# Nanobody mutations at the interface with a RelE/ParE family toxin

The target was a type II toxin-antitoxin system RelE/ParE family toxin, or possibly one domain of it: MEFYSVLLKPSVEKDFRGLPKAILSRVFSAIENLGEEPFPSKAAKLEGMDRTFRIRIGDYRIIYEVEKTKKVITILYVRHRREVYRRF

The starting binder was a 126-residue nanobody: QVQLQESGGGLVAAGGSLRLSCAASGNTSLITTMGWYRQAPGKERELVASILPSGRANYADSVKGRFTISRDNAKNTVYLAMASLKPEDTAVYYCAALEPTGTFGFLSPNDDYAYWGQGTQVTVSS

The predicted pose of the binder on its target:
């Protein structure tokens, strides 16, 4: 059984403070599980981005990277689905 | 701001049991990991037990099989059930809690950014 270290980008602390409380608890549970299972069945790889995945929690998305060789997961941001895809 | 309040310490004979409680109050929505450290006179503070939001726990080798950590997430409260107490368990026990800064996981021996309680004395007489 191999466990991954879970790191958080500094901006994620602010992202957490902006979440509804019910969403926040589900986000924490999902992040904890990533340490045991970095590729859960509900995760989808983001197109055009290297080693980057998303997990859906309600209308919010957890965006993270996986570095297999060092067994590290980095949470990049947690934001509303509209904000994840705003690239205009 | 998070405040931690310990209770349940005291004097107990060797072989006895105690149950510590620690309630978090204030702005508690960002608390993830909670746990217990202890410091005996003349010794460095040591991690005793740590518990994740899911209830998954880890323990110092010196207390495995004798101590049980648990939590009630609805009350933001962590507990330490201590059984088969030894004089070597005599220490001030400190509650600690983390917000998710930098990492997400168990407490470590050197967590400088944890919130801390004021401590509760546990004394085990021989």
């Amino acid at each position: 059984m191999e466990f991954y270290s879970v790191l958080l980008k500094p901006s994620v602390e602010k992202d957490f403070r902006g979440l509804p409380k019910a969403i926040l608890s589900r986000v924490f549970s999902a992040i904890e599980n990533l340490g045991e299972e970095p590729f859960p069945s509900k995760a989808a790889k983001l197109e055009g981005m290297d080693r980057t995945f998303r997990i859906r929690i309600g209308d919010y998305r957890i965006i993270y990277e996986v570095e297999k060789t060092k067994k590290v997961i980095t949470i990049l941001y947690v934001r509303h689905r509209r904000e994840v895809y705003r690239r205009f | 701001q998070v405040q931690l309040q310990e209770s349940g310490g005291g004097l107990v004979a060797a072989g006895g049991s105690l149950r510590l409680s620690c309630a978090a109050s204030g702005n508690t929505s960002l608390i993830t990991t909670m746990g217990w450290y202890r410091q005996a006179p003349g010794k460095e503070r040591e991690l005793v037990a740590s518990i994740l939001p899911s209830g998954r726990a880890n323990y110092a080798d010196s207390v495995k099989g004798r101590f049980t950590i648990s939590r009630d997430n609805a009350k933001n409260t962590v507990y330490l059930a201590m059984a088969s107490l030894k004089p070597e368990d005599t220490a001030v026990y400190y509650c600690a809690a983390l917000e998710p800064t930098g990492t997400f996981g168990f407490l470590s021996p050197n967590d400088d950014y944890a919130y801390w309680g004021q401590g509760t004395q546990v004394t085990v007489s021989s």

The target site combined a strand (V6 to L8) with helical residues including F16, R17, F28, I31, E32 and E36. The binder's CDR1 lay against F16, R17, L24 and F28, CDR2 met E32 and E36, and CDR3 paired with the strand and covered nearby hydrophobic residues.

All structures and binding effects came from computer models, not measurements. Numbering is sequential along each chain, not by an antibody scheme. Mutations were always in the binder, and each variant was built on and compared with the reference, the best design so far.

## L52I and S54V

L52I with S54V greatly weakened the predicted interaction. In CDR2, L52 had rested against target E32, while S54 hydrogen-bonded to it through backbone and side chain. Valine lacks the hydroxyl, and both replacements branch near the backbone, possibly crowding the loop. The variant could not be placed reliably, so its contacts were unknown.

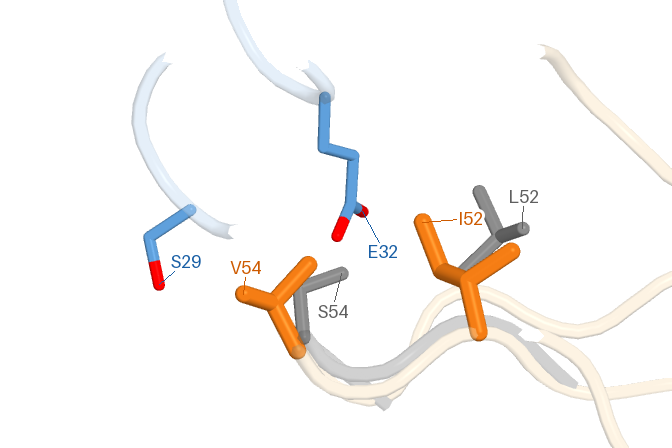
L52I and S54V laid onto the earlier pose near target S29 and E32, with old side chains gray, new ones orange and target residues blue. Here and below, any dashes link polar atoms that lie close in one sampled model; the text goes by what most predictions agree on, which may be fewer bonds.

## P53Y and P100A

P53Y and P100A produced tighter predicted binding and were carried forward. P53 in CDR2 had only grazed target E32, whereas Y53 lay against S25 and F28 and bonded to E32 through its backbone, using an amide hydrogen that proline lacks. A100 in CDR3 kept proline's contacts with target F16 and F28. Binder F104 gained L8 and F16, and binder L30 exchanged L24 for E13. Either mutation could have driven the gain.

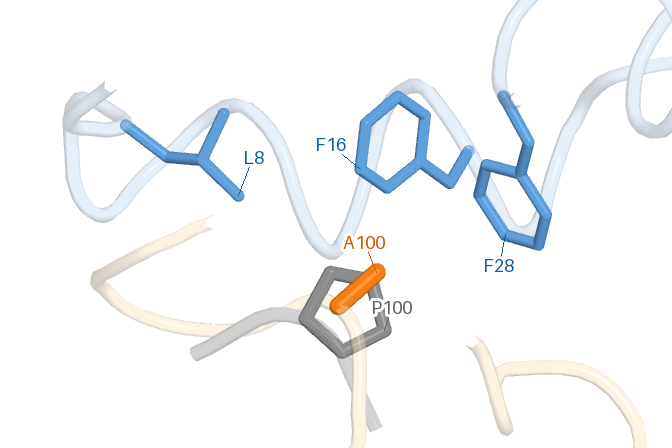
P100A with target L8, F16 and F28.

## G102I and T103W

With G102I and T103W in CDR3, the binder was predicted to roughly match the reference. I102 retained glycine's backbone hydrogen bond to target L8. W103 packed against target L7, where threonine had only brushed the strand, but the added bulk brought no evident benefit.

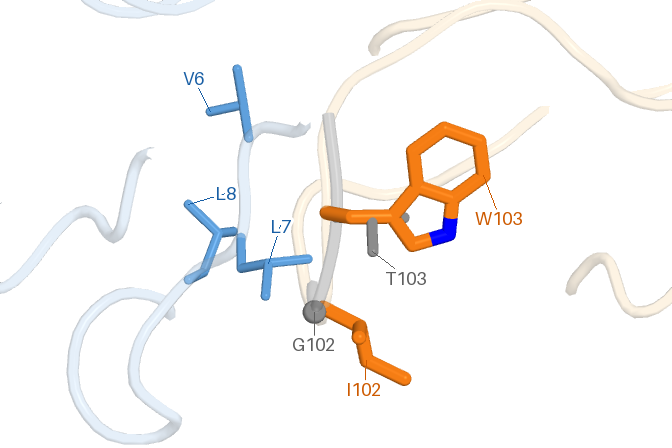
G102I and T103W with target V6, L7 and L8.

## L52A and T101F

The pair L52A and T101F sharply weakened the modelled interaction. A52 still touched target E32, and F101 in CDR3 contacted target E13 as threonine had. However, binder F104 lost L8 and F16, suggesting that one or both mutations disturbed the hydrophobic packing of CDR3.

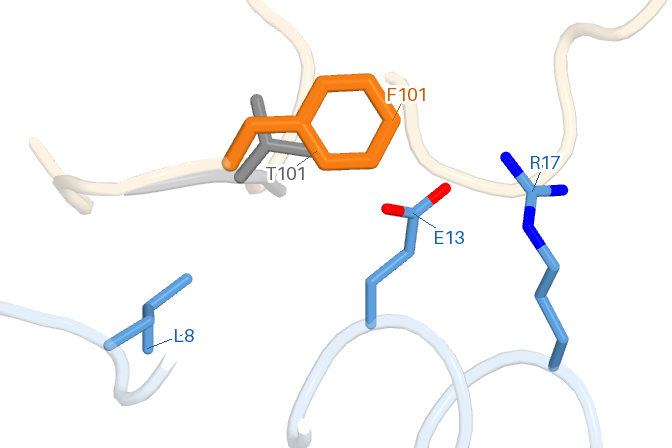
T101F with target L8, E13 and R17.

## L52F

L52F alone gave looser predicted binding. Phenylalanine met target E32 just as leucine had, but binder F104 lost contact with F16. The larger, rigid ring may have shifted the neighboring loops without offering the glutamate anything new.

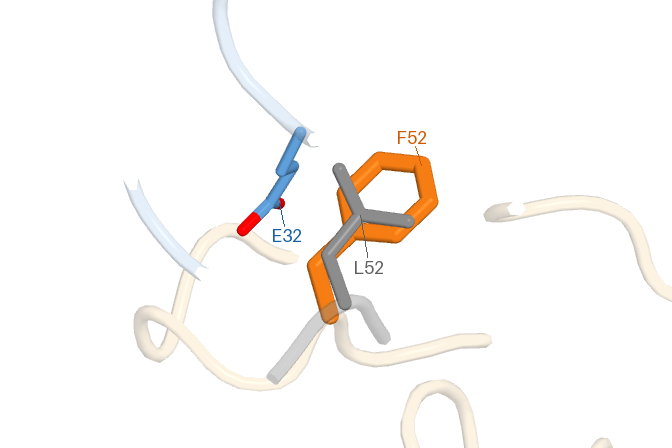
L52F with target E32.

## T103S

With T103S, computed binding was about level with the reference. Both residues only skimmed target V6, L7 and L8, so threonine's methyl group appeared to contribute little.

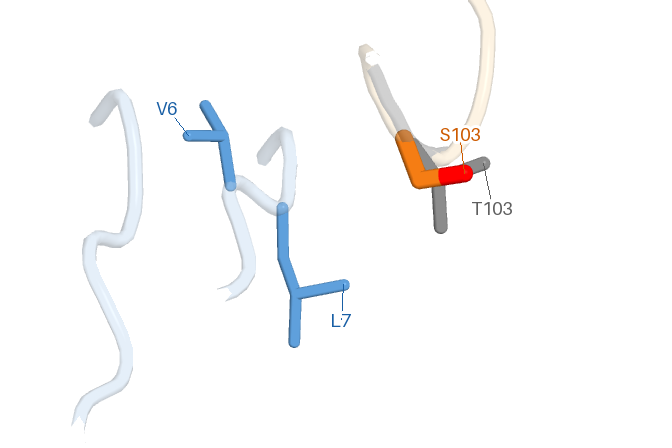
T103S with target V6 and L7.

## G102Y and S108K

G102Y and S108K strengthened the predicted interaction, and this variant became the reference. Y102 kept the backbone bond to target L8, and binder T103 gained a hydrogen bond to the backbone of target V6. Position 108, also in CDR3, had no persistent target contact before or after. Firmer pairing with the strand was a plausible explanation, but neither mutation was tested alone.

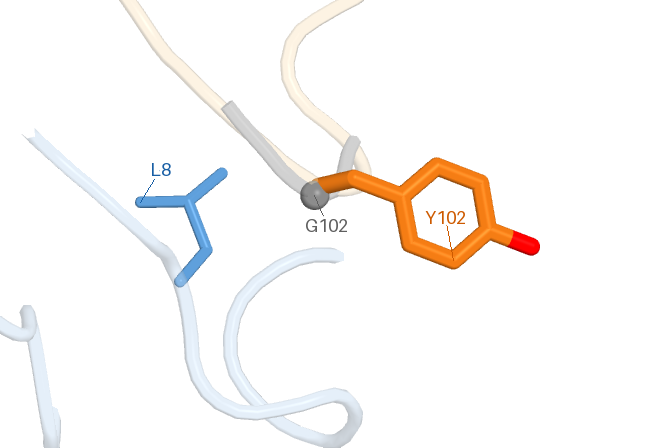
G102Y with target L8.

## N27W and Y53N

N27W with Y53N yielded much looser predicted binding. N27 in CDR1 had grazed target R17, and tryptophan found no stable partner. N53 kept target F28 and the backbone bond to E32, but lost the packing and hydrogen bond that tyrosine made with S25, perhaps through its shorter reach. Binder T101 also lost E13.

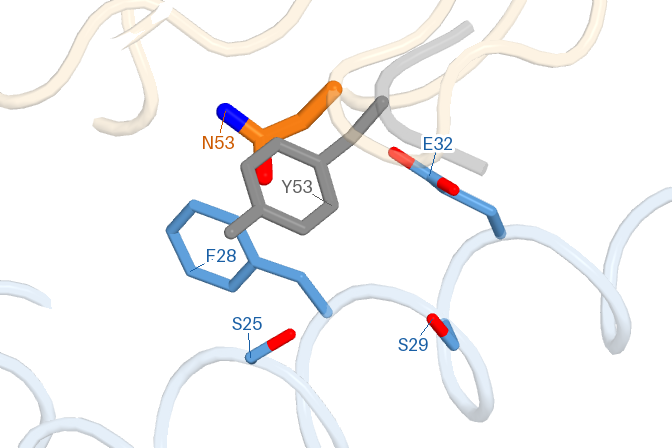
Y53N with target S25, F28, S29 and E32.

## T32Y and R56N

Carrying T32Y and R56N, the binder was predicted to fall far below the reference. Y32 in CDR1 kept target F28 and added packing and a hydrogen bond with E32. Neutral N56 in CDR2 lost arginine's salt bridge to target E36. The backbone bonds from binder Y53 and S54 to E32 disappeared, as did the T103 bond to V6. New polar contacts from binder S29 and E99 to target R17 apparently did not compensate.

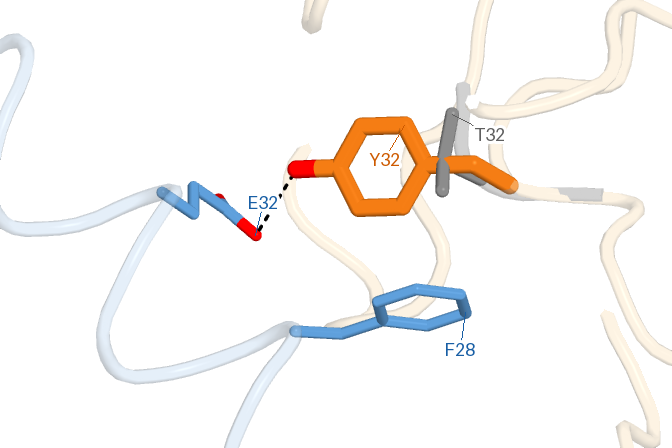
T32Y with target F28 and E32.

## Y53D and F104L

Y53D and F104L severely weakened the computed interaction. Aspartate replaced the ring lying on target S25 and F28 with a negative charge near E32, a likely source of repulsion. Leucine replaced a ring contacting target V6, L8, F16, F28, I31 and E32. No dependable binding arrangement emerged, and the two effects could not be separated.

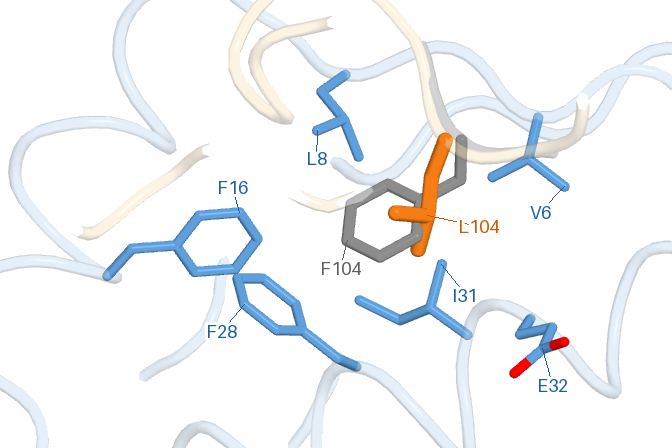
F104L with target V6, L8, F16, F28, I31 and E32.

## F104N

F104N alone produced far looser predicted binding. Of phenylalanine's many packing partners on the target, asparagine retained only I31. The hydrogen bonds from binder positions 102, 103 and 104 to the target strand were all lost. A small polar side chain probably could not anchor CDR3 in this hydrophobic patch.

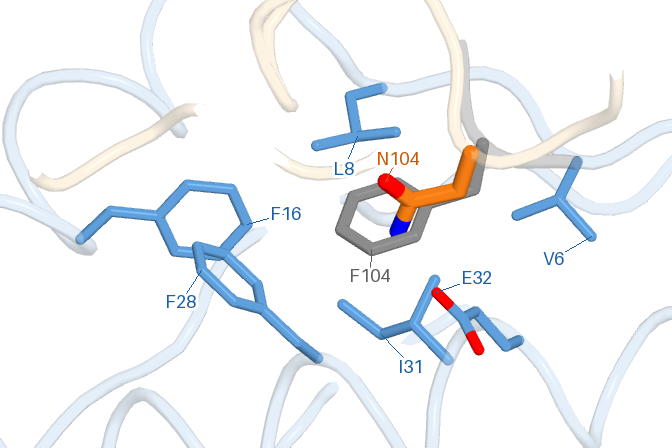
F104N with target V6, L8, F16, F28, I31 and E32.

## L30W and Y53N

With L30W and Y53N, the binder was expected to underperform the reference by a wide margin. W30 in CDR1 kept leucine's contacts with target E13, F16 and R17. N53 hydrogen-bonded to target S25, S29 and E32 but no longer packed against S25 or F28. Binder Y102 and F104 lost their backbone bonds to the strand, and F104 lost E32. Both Y53N variants thus fared poorly, although each contained a second mutation.

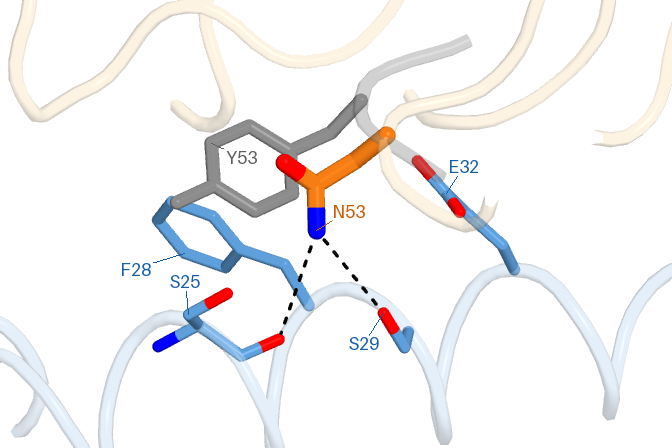
Y53N with target S25, F28, S29 and E32.

## S54A and Y102W

S54A and Y102W left the predicted interaction essentially unchanged. A54 gave up the side-chain hydrogen bond to target E32, kept the backbone one and packed against target S29. W102 preserved the backbone bond to target L8. The serine hydroxyl therefore seemed dispensable, at least in this pairing.

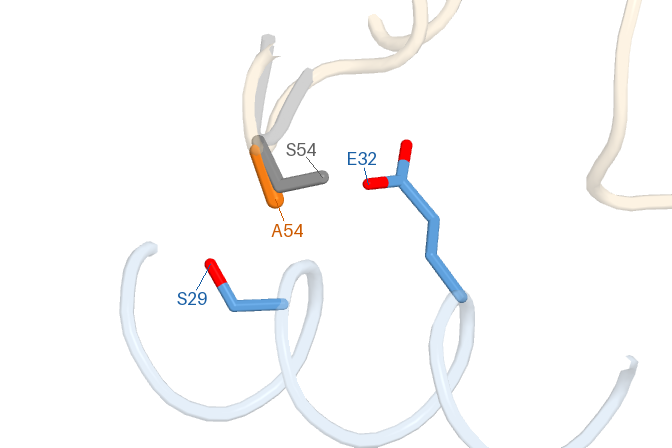
S54A with target S29 and E32.

## N27K and I31N

N27K and I31N in CDR1 gave much looser modelled binding. K27 lost asparagine's marginal contact with target R17, while N31, like isoleucine, scarcely reached target F28. These small contact changes did not explain the result; an effect on loop shape was possible.

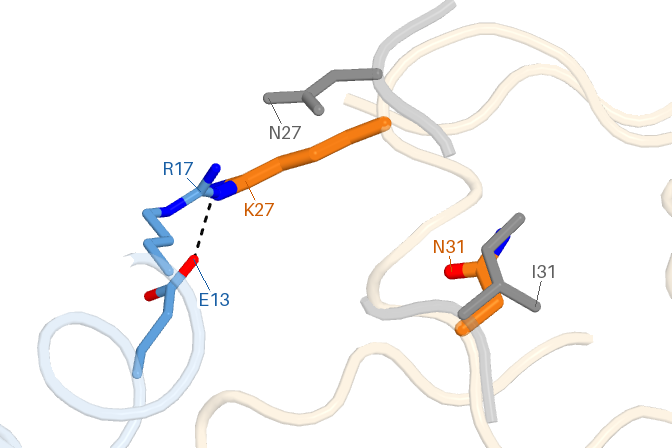
I31N and N27K with target E13 and R17.

## L30T and T101S

With L30T and T101S, predicted binding fell well short of the reference. Leucine had packed against target E13, F16 and R17, whereas the shorter T30 only brushed F16, R17 and F28. S101 still contacted E13, but binder E99 now lay close to that like-charged residue. Lost packing and repulsion may both have contributed.

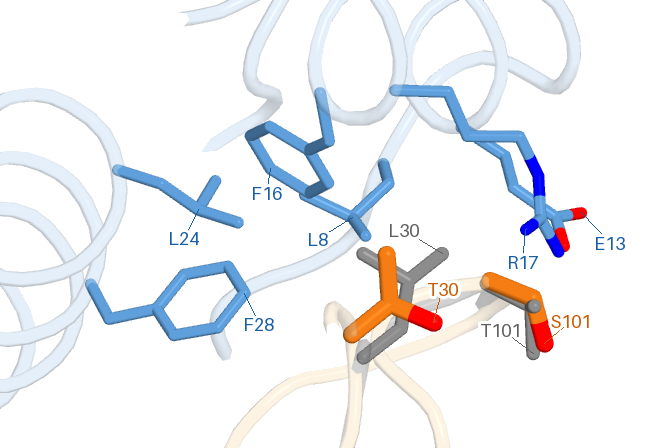
L30T and T101S with target L8, E13, F16, R17, L24 and F28.

## N27F and Y102R

N27F with Y102R greatly weakened the predicted interaction. F27 made no lasting contact in place of the slight one with target R17. R102 lost the backbone bond to target L8 and only skimmed the strand. Binder L30 shifted from target E13 and R17 to L24 and F28, binder S29 met E13, and binder A100 lost F28, suggesting a broader rearrangement that either mutation could have caused.

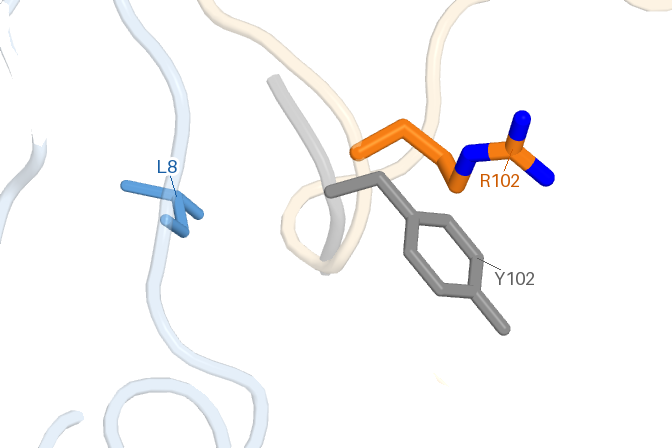
Y102R with target L8.

## F104I

F104I produced tighter predicted binding and was kept. Isoleucine preserved the backbone bond to target V6 and the packing against L8, F16, I31 and E32, but no longer packed against V6 or F28. The contacts alone did not explain the gain; a compact hydrophobic side chain that favors strand geometry may simply have fitted better.

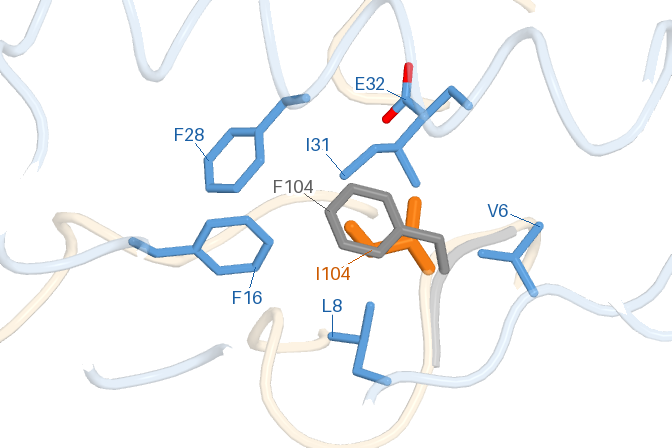
F104I with target V6, L8, F16, F28, I31 and E32.

## Final design

The best design combined P53Y, P100A, G102Y, F104I and S108K: QVQLQESGGGLVAAGGSLRLSCAASGNTSLITTMGWYRQAPGKERELVASILYSGRANYADSVKGRFTISRDNAKNTVYLAMASLKPEDTAVYYCAALEATYTIGFLKPNDDYAYWGQGTQVTVSS

Its interface was modelled with confidence, and it was predicted to bind far better than the starting nanobody.

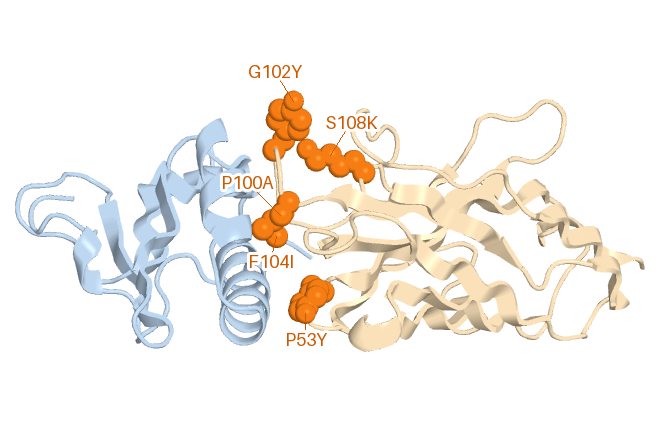
The final complex, with the target pale blue, the binder pale orange and side chains that differ from the start as orange spheres.

## What the target wants from a binder

The predictions favored a CDR3 hydrogen-bonded to target V6 and L8 through positions 102 to 104, anchored by a hydrophobic residue at 104. Isoleucine did best there and asparagine poorly, while leucine was tested only alongside Y53D. Tyrosine or tryptophan suited 102, and 103 tolerated varied sizes. Alanine at 100 sufficed to contact target F16 and F28.

Against the helices, the favored binder had L30 on target E13, F16 and R17, T32 on F28, and Y53 on S25 and F28. Target E32 was met by L52 and the backbones of 53 and 54, with serine or alanine at 54, and target E36 by the positive charge of R56.

The predictions argued most directly against asparagine at 104 and phenylalanine at 52. Paired mutations also suggested avoiding small polar or acidic residues at 53, arginine at 102, and replacement of N27, L30 or R56, although their individual effects remained unresolved.